# Side-chain requirements of a nanobody interface with an NFACT domain protein

The surface covered by the binder was a patchwork of strands and loops, with a small contribution from helical residues. It belonged to an NFACT RNA-binding domain-containing protein from a viral metagenome, and the binder was a nanobody (VHH) of 125 residues. Nothing here was measured: all structures and outcomes were computed.

Target sequence: MKIVTRDFDSIDTIIEYKVGTNAQENHNIIDAADPEDIWFHISGCSSCHVICKIPENINDKKILQKIAKQGAVICKANSKYKSYKNVQIDYTKIKNVTKLQTPGSVTVTNLKSVFI

Starting nanobody: DVQLVESGGGLVNPGGSLRLSCAASGRTSSIRAMGWFRQAPGKEREFVVAITSGGLIEDAVSLEGRFTISRDNAKNTVYLQINSLRPEDTAVYYCASIDSNLYVSEYSPSDVDYWGQGTLVTVSS

The predicted pose of the binder on its target:
């Protein structure tokens, strides 16, 4: 498991992003996550899974979008596509993620996307 | 209910080339990625290459770039160009598709939503 932090000066908060480094670890970080944590993955490709916890006191939509955009940047940066432009990163809450039997495989609902 | 039909397999000499085709039909709008797996005699089915609907390409590192995927969106068809063929490339090649709701850490046969029937590639020694 790799841990990446981002400092959000506008809210004086550091957000921790967990990056799975293999298929089993990608499932393990999902198991350890809370239902309201945010999950990230590259659309259509095999990819690491990235999870961050949103502090309970943060509910401003613009701030949540910035946190999500950084999670997508981290997901892309840890992939084979880090130098590509306009890559679609999908994200949703952990409560919308269902693990499959194959390690590191999931199905999701209610996803959102950013392009980076 | 996606149907995948492969073609283009056959017997080739070492160093030769083949181009495989896979035409998709049915609910093709639900396909997020299409690609190829292969199964050599006595071995498990293994990932070769895939292309996403957004144009991102993923290939297996062990194949050293000898396998090139391309897509004809108008025909809902992907192609696999196999160059510099070796005897160890002898296998049944399967077209595969991944549904829009599936997310994986690594492609494996158990993650594939739809398979073609397979096309045999034989590289003579």
């Amino acid at each position: 498991m790799k841990i990446v932090t981002r400092d959000f000066d506008s809210i004086d908060t550091i957000i921790e992003y967990k990056v799975g480094t293999n298929a089993q670890e990608n499932h393990n970080i999902i198991d350890a996550a809370d239902p309201e944590d945010i999950w990230f993955h590259i659309s259509g490709c095999s990819s690491c899974h990235v999870i961050c916890k949103i502090p309970e006191n943060i509910n401003d939509k613009k701030i949540l979008q910035k946190i999500a955009k950084q999670g997508a940047v981290i997901c892309k940066a840890n992939s084979k596509y880090k130098s590509y432009k306009n890559v679609q990163i999908d994200y949703t809450k952990i409560k919308n993620v269902t693990k499959l039997q194959t390690p590191g495989s999931v199905t999701v609902t209610n996803l959102k996307s950013v392009f980076i | 209910d996606v149907q995948l039909v492969e073609s283009g397999g056959g017997l080739v000499n070492p160093g030769g080339s083949l181009r495989l085709s896979c035409a998709a039909s049915g609910r093709t709008s639900s396909i997020r990625a299409m690609g190829w797996f292969r199964q050599a005699p006595g071995k498990e089915r293994e990932f070769v290459v895939a292309i996403t609907s957004g144009g991102l390409i993923e290939d297996a590192v062990s194949l050293e770039g000898r396998f090139t995927i391309s897509r004809d969106n108008a025909k809902n068809t992907v192609y696999l160009q196999i160059n510099s063929l070796r005897p160890e490339d002898t296998a049944v090649y399967y077209c595969a598709s991944i549904d829009s709701n599936l997310y994986v850490s690594e492609y494996s046969p158990s993650d594939v939503d739809y398979w073609g029937q397979g096309t045999l590639v034989t590289v003579s020694s």

Numbering is sequential along each chain and follows no antibody scheme. Residues are the binder's unless attributed to the target.

In the starting model, CDR3 formed backbone hydrogen bonds with target H41, S47, G104, V106 and V108. CDR1 met the target loop at S43 and G44, while CDR2 extended from that loop to target K80, Y81, Y84 and V87. Each candidate was made from the best design so far, called the incumbent, and compared with it.

## CDR3 and the flanking loops

The L102->F candidate's predicted affinity for the target, compared with that of the starting design, was far lower. L102 in CDR3 had only grazed target L100, V106 and T107, yet with phenylalanine the nanobody could not be placed reliably. The larger, rigid ring may have been hard to accommodate beside the target strand, so light contact need not imply spare room.

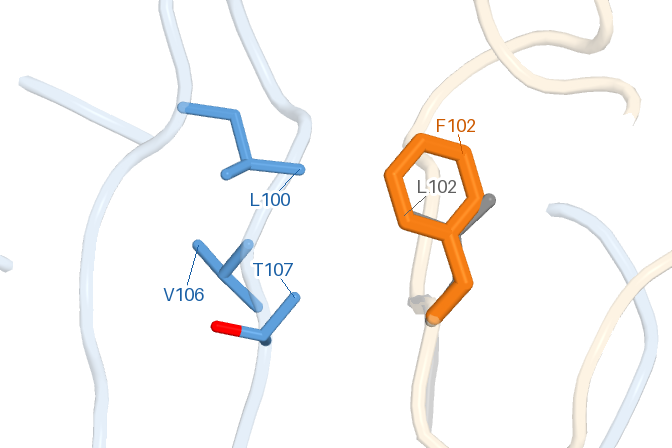
L102->F is shown beside target L100, V106 and T107, with the old side chain in gray, the new one in orange and target residues in blue. Throughout, dashed lines are the polar contacts of just the one model drawn; the discussion ignores those that don't recur across predictions.

The pair S110->G + D111->Y left predicted affinity about as it was. In CDR3, S110 had hydrogen-bonded to target T102, while D111 had rested against that threonine and bonded to target S105. Neither replacement held a steady contact. Elsewhere, N101 gained a hydrogen bond to the backbone of target V108, Y103 reached target L111, and Y107 met target C45. The lost contacts were presumably either minor or offset by these gains, and the pair was not kept.

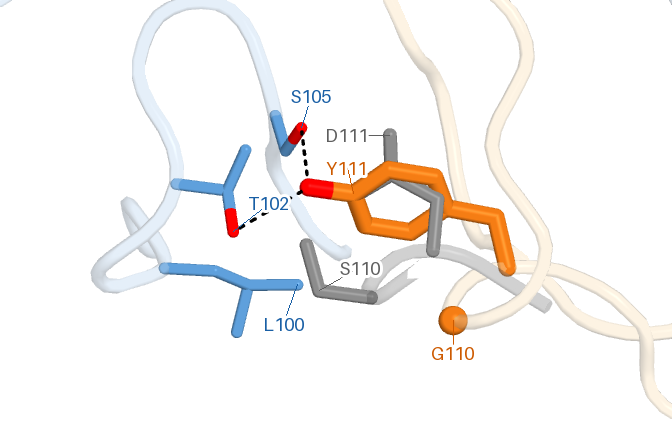
S110->G + D111->Y is shown with target L100, T102 and S105.

For the V104->D candidate, expected affinity relative to the incumbent fell sharply. V104 had lain against target S46, with its backbone hydrogen-bonded to target H41 and S47. Aspartate yielded no dependable model of the complex. A likely reason was the cost of stripping water from a carboxylate at a site that had held a nonpolar side chain.

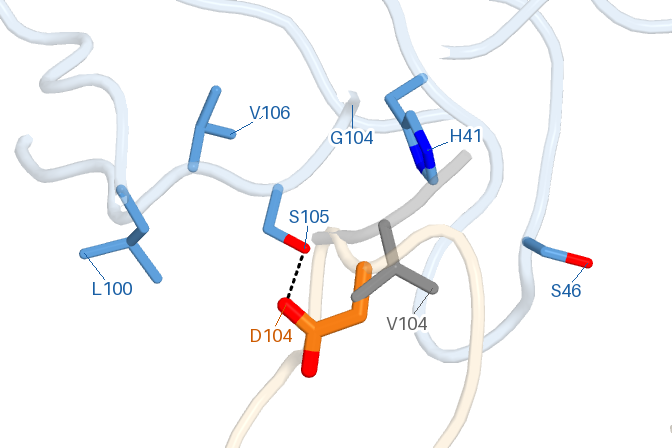
V104->D is shown among target H41, S46, L100, G104, S105 and V106.

Upon I57->L in CDR2, the complex was predicted to form about as readily, and the incumbent stayed. Both residues hydrogen-bonded to target Y81 through their own backbone. Such a bond makes no direct use of the side chain, which probably explained the indifference to this exchange of isomers.

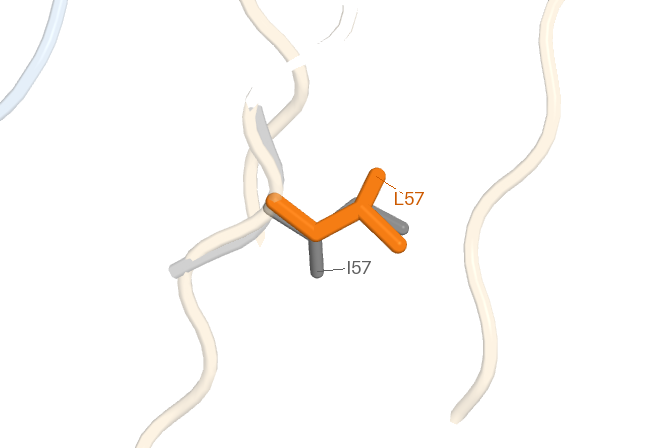
I57->L is shown alone, with no target residue near enough to be drawn.

With R32->Y in CDR1, computed affinity was much lower than the incumbent's. Arginine had leaned on target S43 and G44, whereas the tyrosine candidate had no trustworthy bound arrangement. A stiff ring may have fitted this loop less well than a flexible, positively charged chain.

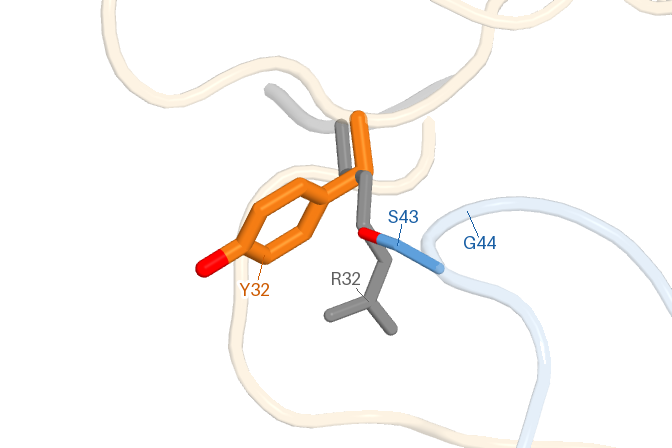
R32->Y is shown next to target S43 and G44.

## The middle of CDR3

The substitution V104->F improved predicted affinity, and this candidate became the incumbent. Phenylalanine preserved the backbone bonds to target H41 and S47 and the contact with target S46, while extending to target C45 and S105. Its neighbour Y103 also reached target L111. Some contacts disappeared: R32 left target G44, L56 left target C45, and E58 lost its bond to the backbone of target S46. The broader nonpolar surface of the ring apparently outweighed these losses by filling space that valine could not reach.

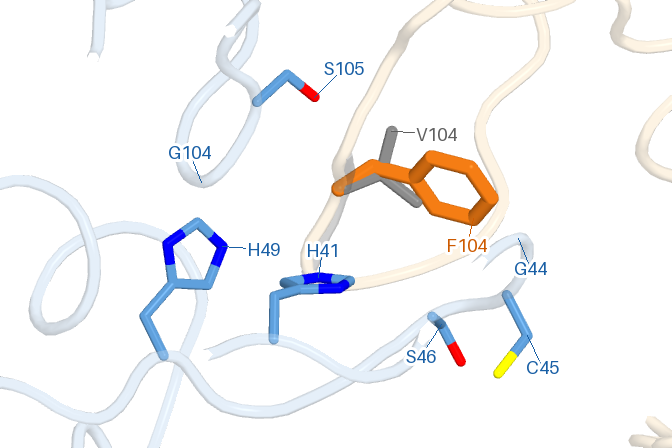
V104->F is shown among target H41, G44, C45, S46, H49, G104 and S105.

For F104->L, modelled affinity dropped far below that of the new incumbent. The ring's packing against target C45, S46 and S105 gave way to a complex of uncertain geometry. Because both valine and phenylalanine had been accommodated, neither hydrophobicity nor size alone explained the result. Shape may have mattered, since leucine is not flat and branches farther from the backbone than valine.

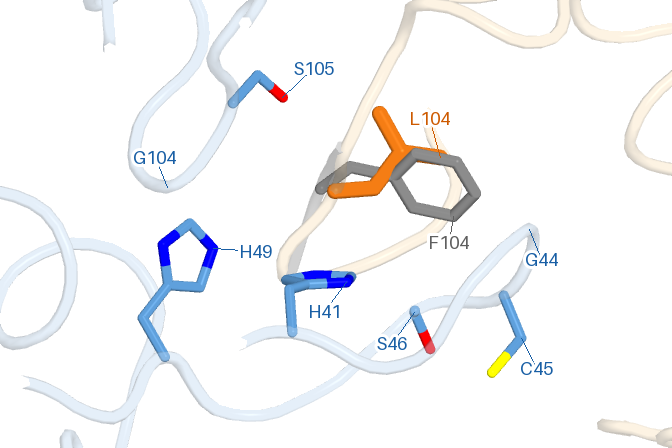
F104->L is shown with nearby target residues, including H41, C45, S46 and S105.

Upon F104->Y, the complex was expected to form far less readily. Tyrosine retained the ring that had touched target C45, S46 and S105, but no convincing placement emerged. Its only addition was a hydroxyl, which suggested that the tip of the ring had little room or no suitable hydrogen-bond partner.

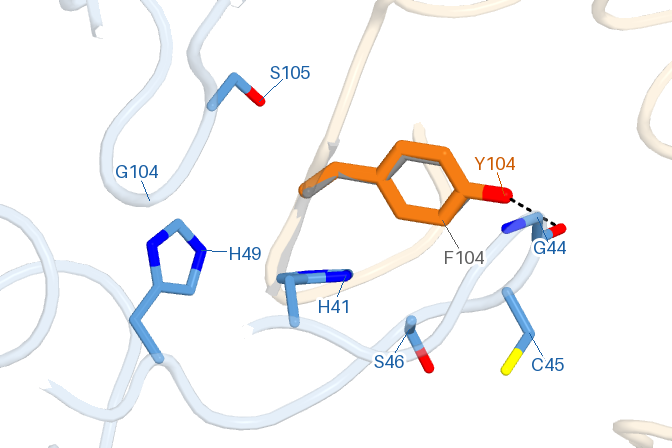
F104->Y is shown with target H41, G44, C45, S46, H49, G104 and S105.

The Y103->F + F104->E candidate's predicted affinity was far lower than the incumbent's. Y103 had nestled against target W39, H41, D90, V108 and L111, with a hydrogen bond to target D90 and a backbone pairing with target V106. The substitutions removed its hydroxyl and put a charge in place of the neighbouring ring, leaving no reliable model. The earlier aspartate result made an acid at 104 a plausible cause, but the effect of Y103->F could not be separated from it.

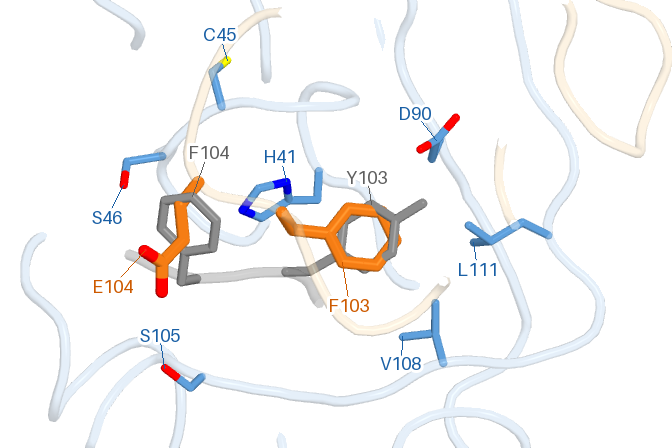
Y103->F + F104->E is shown with target H41, C45, S46, D90, S105, V108 and L111.

The binder substitution S105->A weakened computed affinity. Alanine still touched target A23 and G104 and kept the backbone pairing with the latter. It could not make serine's side-chain hydrogen bonds to target N26 and the backbone of target G104. Although L102 settled against target L100, the result implied that the serine contributed through its hydroxyl, so small size alone was not enough.

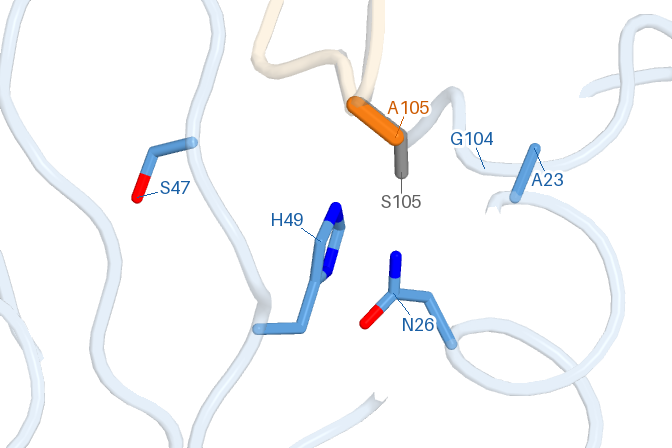
Binder S105->A is shown with target A23, N26, S47, H49 and G104.

## CDR2 and the target loops

For the T52->S candidate, predicted affinity relative to the incumbent rose, and the substitution was carried forward alongside F104. Threonine had contacted target C45, whereas serine lay against target G44. L56 regained target C45 and D111 packed against target T102, although F104 lost contact with target S105. Removing a methyl group may have let CDR2 sit more comfortably against the loop, but the contacts showed no single clear cause.

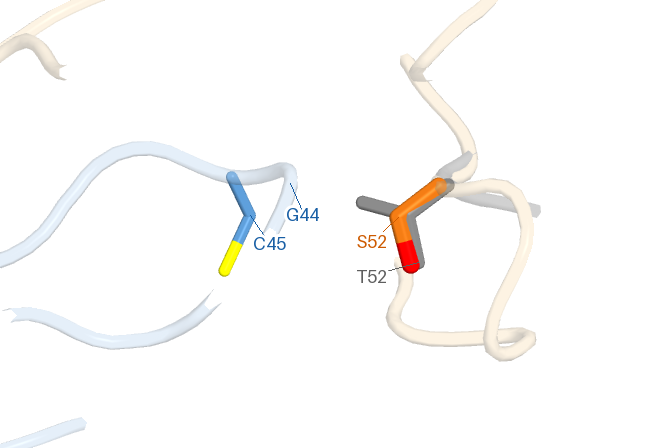
T52->S is shown beside target G44 and C45.

Upon S52->L + E58->D, the complex was predicted to form much less readily. Leucine touched target C45 as well as G44. Aspartate kept glutamate's hydrogen bond to target S46 and its packing against target K80, adding a salt bridge to that lysine. The backbone of D59 also bonded to target K80, F104 regained target S105, and E106 met target A23. However, R32 lost a salt bridge it had by then formed with target D90, and L56 left target C45. Added contacts thus did not ensure a better design, and this candidate alone could not show which substitution was responsible.

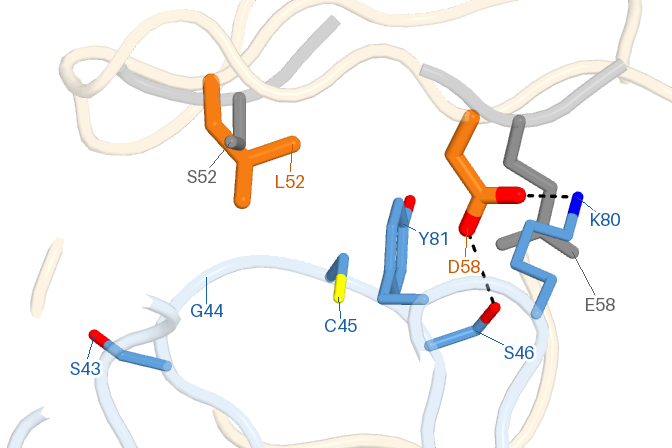
S52->L + E58->D is shown with target S43, G44, C45, S46, K80 and Y81.

With E58->D alone, modelled affinity was higher than the incumbent's, and this candidate replaced it. Aspartate retained the hydrogen bond to target S46 and formed a salt bridge with target K80, which the incumbent's glutamate had merely touched. E106 reached target A23, Y107 bonded to the backbone of target S46, and D111 bonded to target T102, while L56 lost target C45. The shorter acid may have held its charge in a better position with less flexibility to surrender. The comparison also implicated leucine at 52 in the preceding loss, probably through its bulk.

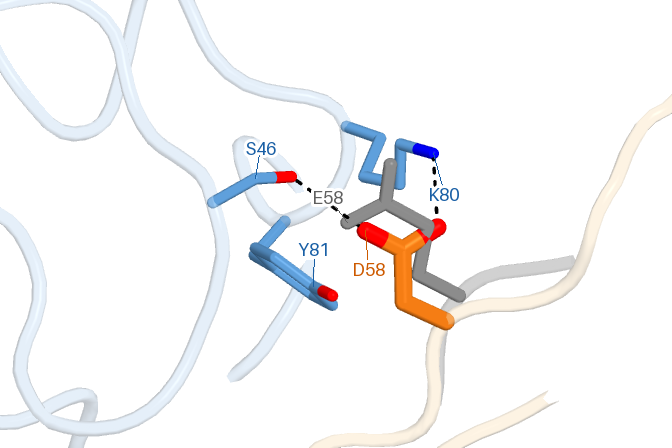
E58->D is shown with target S46, K80 and Y81.

## CDR1 and CDR3 beside the target strands

The pair L102->G + F104->V weakened predicted affinity. Leucine had brushed target L100 and V106, and glycine made similarly faint contact with target V106 and T107. Valine kept the backbone bonds and target S46 but gave up target C45 and S105. The recently gained contacts of E106, Y107 and D111 vanished, although A33 met target G44, L56 met target C45, and D58 bonded to the backbone of target S46. The decline agreed with the earlier preference for phenylalanine, but extra flexibility from glycine could also have contributed.

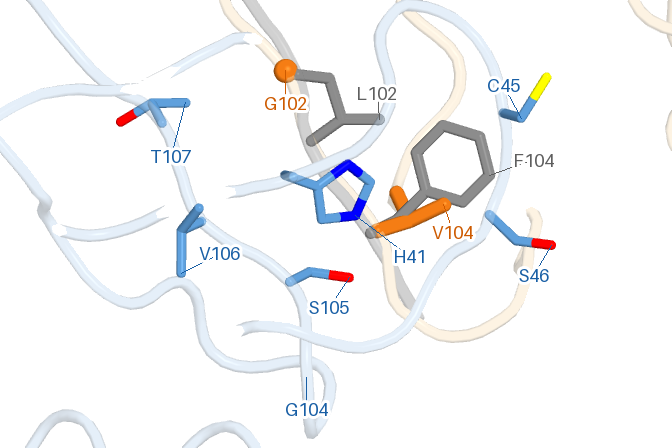
L102->G + F104->V is shown with target H41, C45, S46, G104, S105, V106 and T107.

For R32->K, expected affinity stayed roughly level, and arginine was retained. Lysine preserved the contact with target G44 and the salt bridge with target D90, but lacked the hydrogen bond to target S43. A positive charge on a flexible chain therefore seemed more important than that bond.

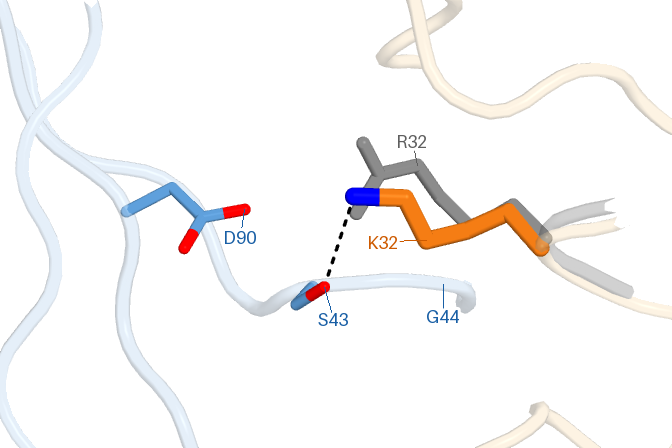
R32->K is shown with target S43, G44 and D90.

Upon R32->Y, now in a design carrying S52, D58 and F104, the complex was computed to form far less readily. This time tyrosine could be placed: it lay against target S43 and G44 and hydrogen-bonded to target S43, D90 and the G44 backbone. The salt bridge was gone, and neutral bonds apparently did not replace it. Tyrosine had also fared badly in the starting design, which showed no such bridge, so ring shape or longer-range charge attraction probably mattered as well.

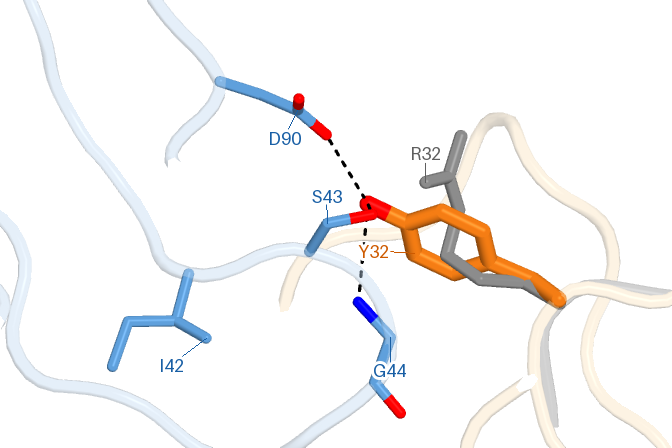
R32->Y is shown with target I42, S43, G44 and D90.

The L102->V + D113->S candidate's predicted affinity was higher than the incumbent's, and both substitutions were kept. Valine only skimmed target L100, V106 and T107, much as leucine had skimmed the first two. Neither residue at 113 had a steady target contact, and S110 lost its hydrogen bond to target T102. The contacts did not explain the gain. Valine's preference for an extended backbone or the removal of a negative charge might have helped, but neither substitution was tested alone.

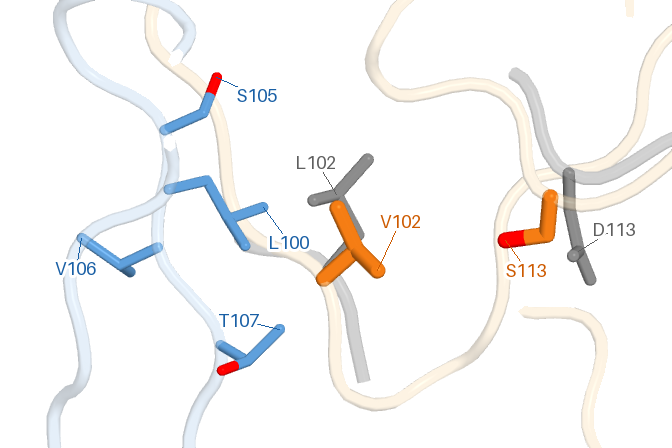
L102->V + D113->S is shown with target L100, S105, V106 and T107.

## The interface as a whole

The best design overall carried T52->S + E58->D + L102->V + V104->F + D113->S. It was predicted to bind far better than the starting nanobody, and its interface was modelled with confidence.

Final nanobody: DVQLVESGGGLVNPGGSLRLSCAASGRTSSIRAMGWFRQAPGKEREFVVAISSGGLIDDAVSLEGRFTISRDNAKNTVYLQINSLRPEDTAVYYCASIDSNVYFSEYSPSDVSYWGQGTLVTVSS

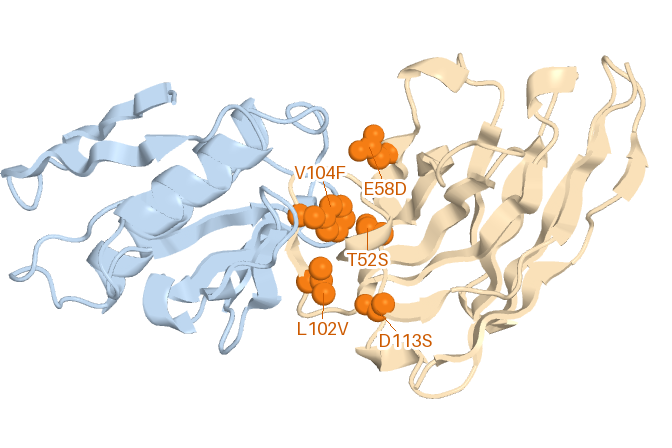
The whole final complex is shown with the target in pale blue, the binder in pale orange and the side chains that differ from the start as orange spheres.

The predictions favored an interface carried by binder positions 103 to 105, whose backbone bonded to target H41, S47, G104 and V106. Phenylalanine was preferred at 104, against target C45 and S46, with valine a weaker alternative. Serine was preferred to alanine at 105, where its hydroxyl could reach target N26. Y103 packed broadly and bonded to target D90, although its hydroxyl was never tested separately.

Around this core, the predictions favored a flexible cation at 32, either arginine or lysine, facing target D90. They also favored a small serine at 52 beside target G44 and a short acid at 58 between target S46 and K80. Valine at 102 and serine at 113 were supported only as a pair, while positions 57, 110 and 111 tolerated the substitutions tried. The choices to avoid were an acid, leucine or tyrosine at 104, phenylalanine at 102, tyrosine at 32, loss of the hydroxyl at 105 and, by inference, a bulky side chain at 52.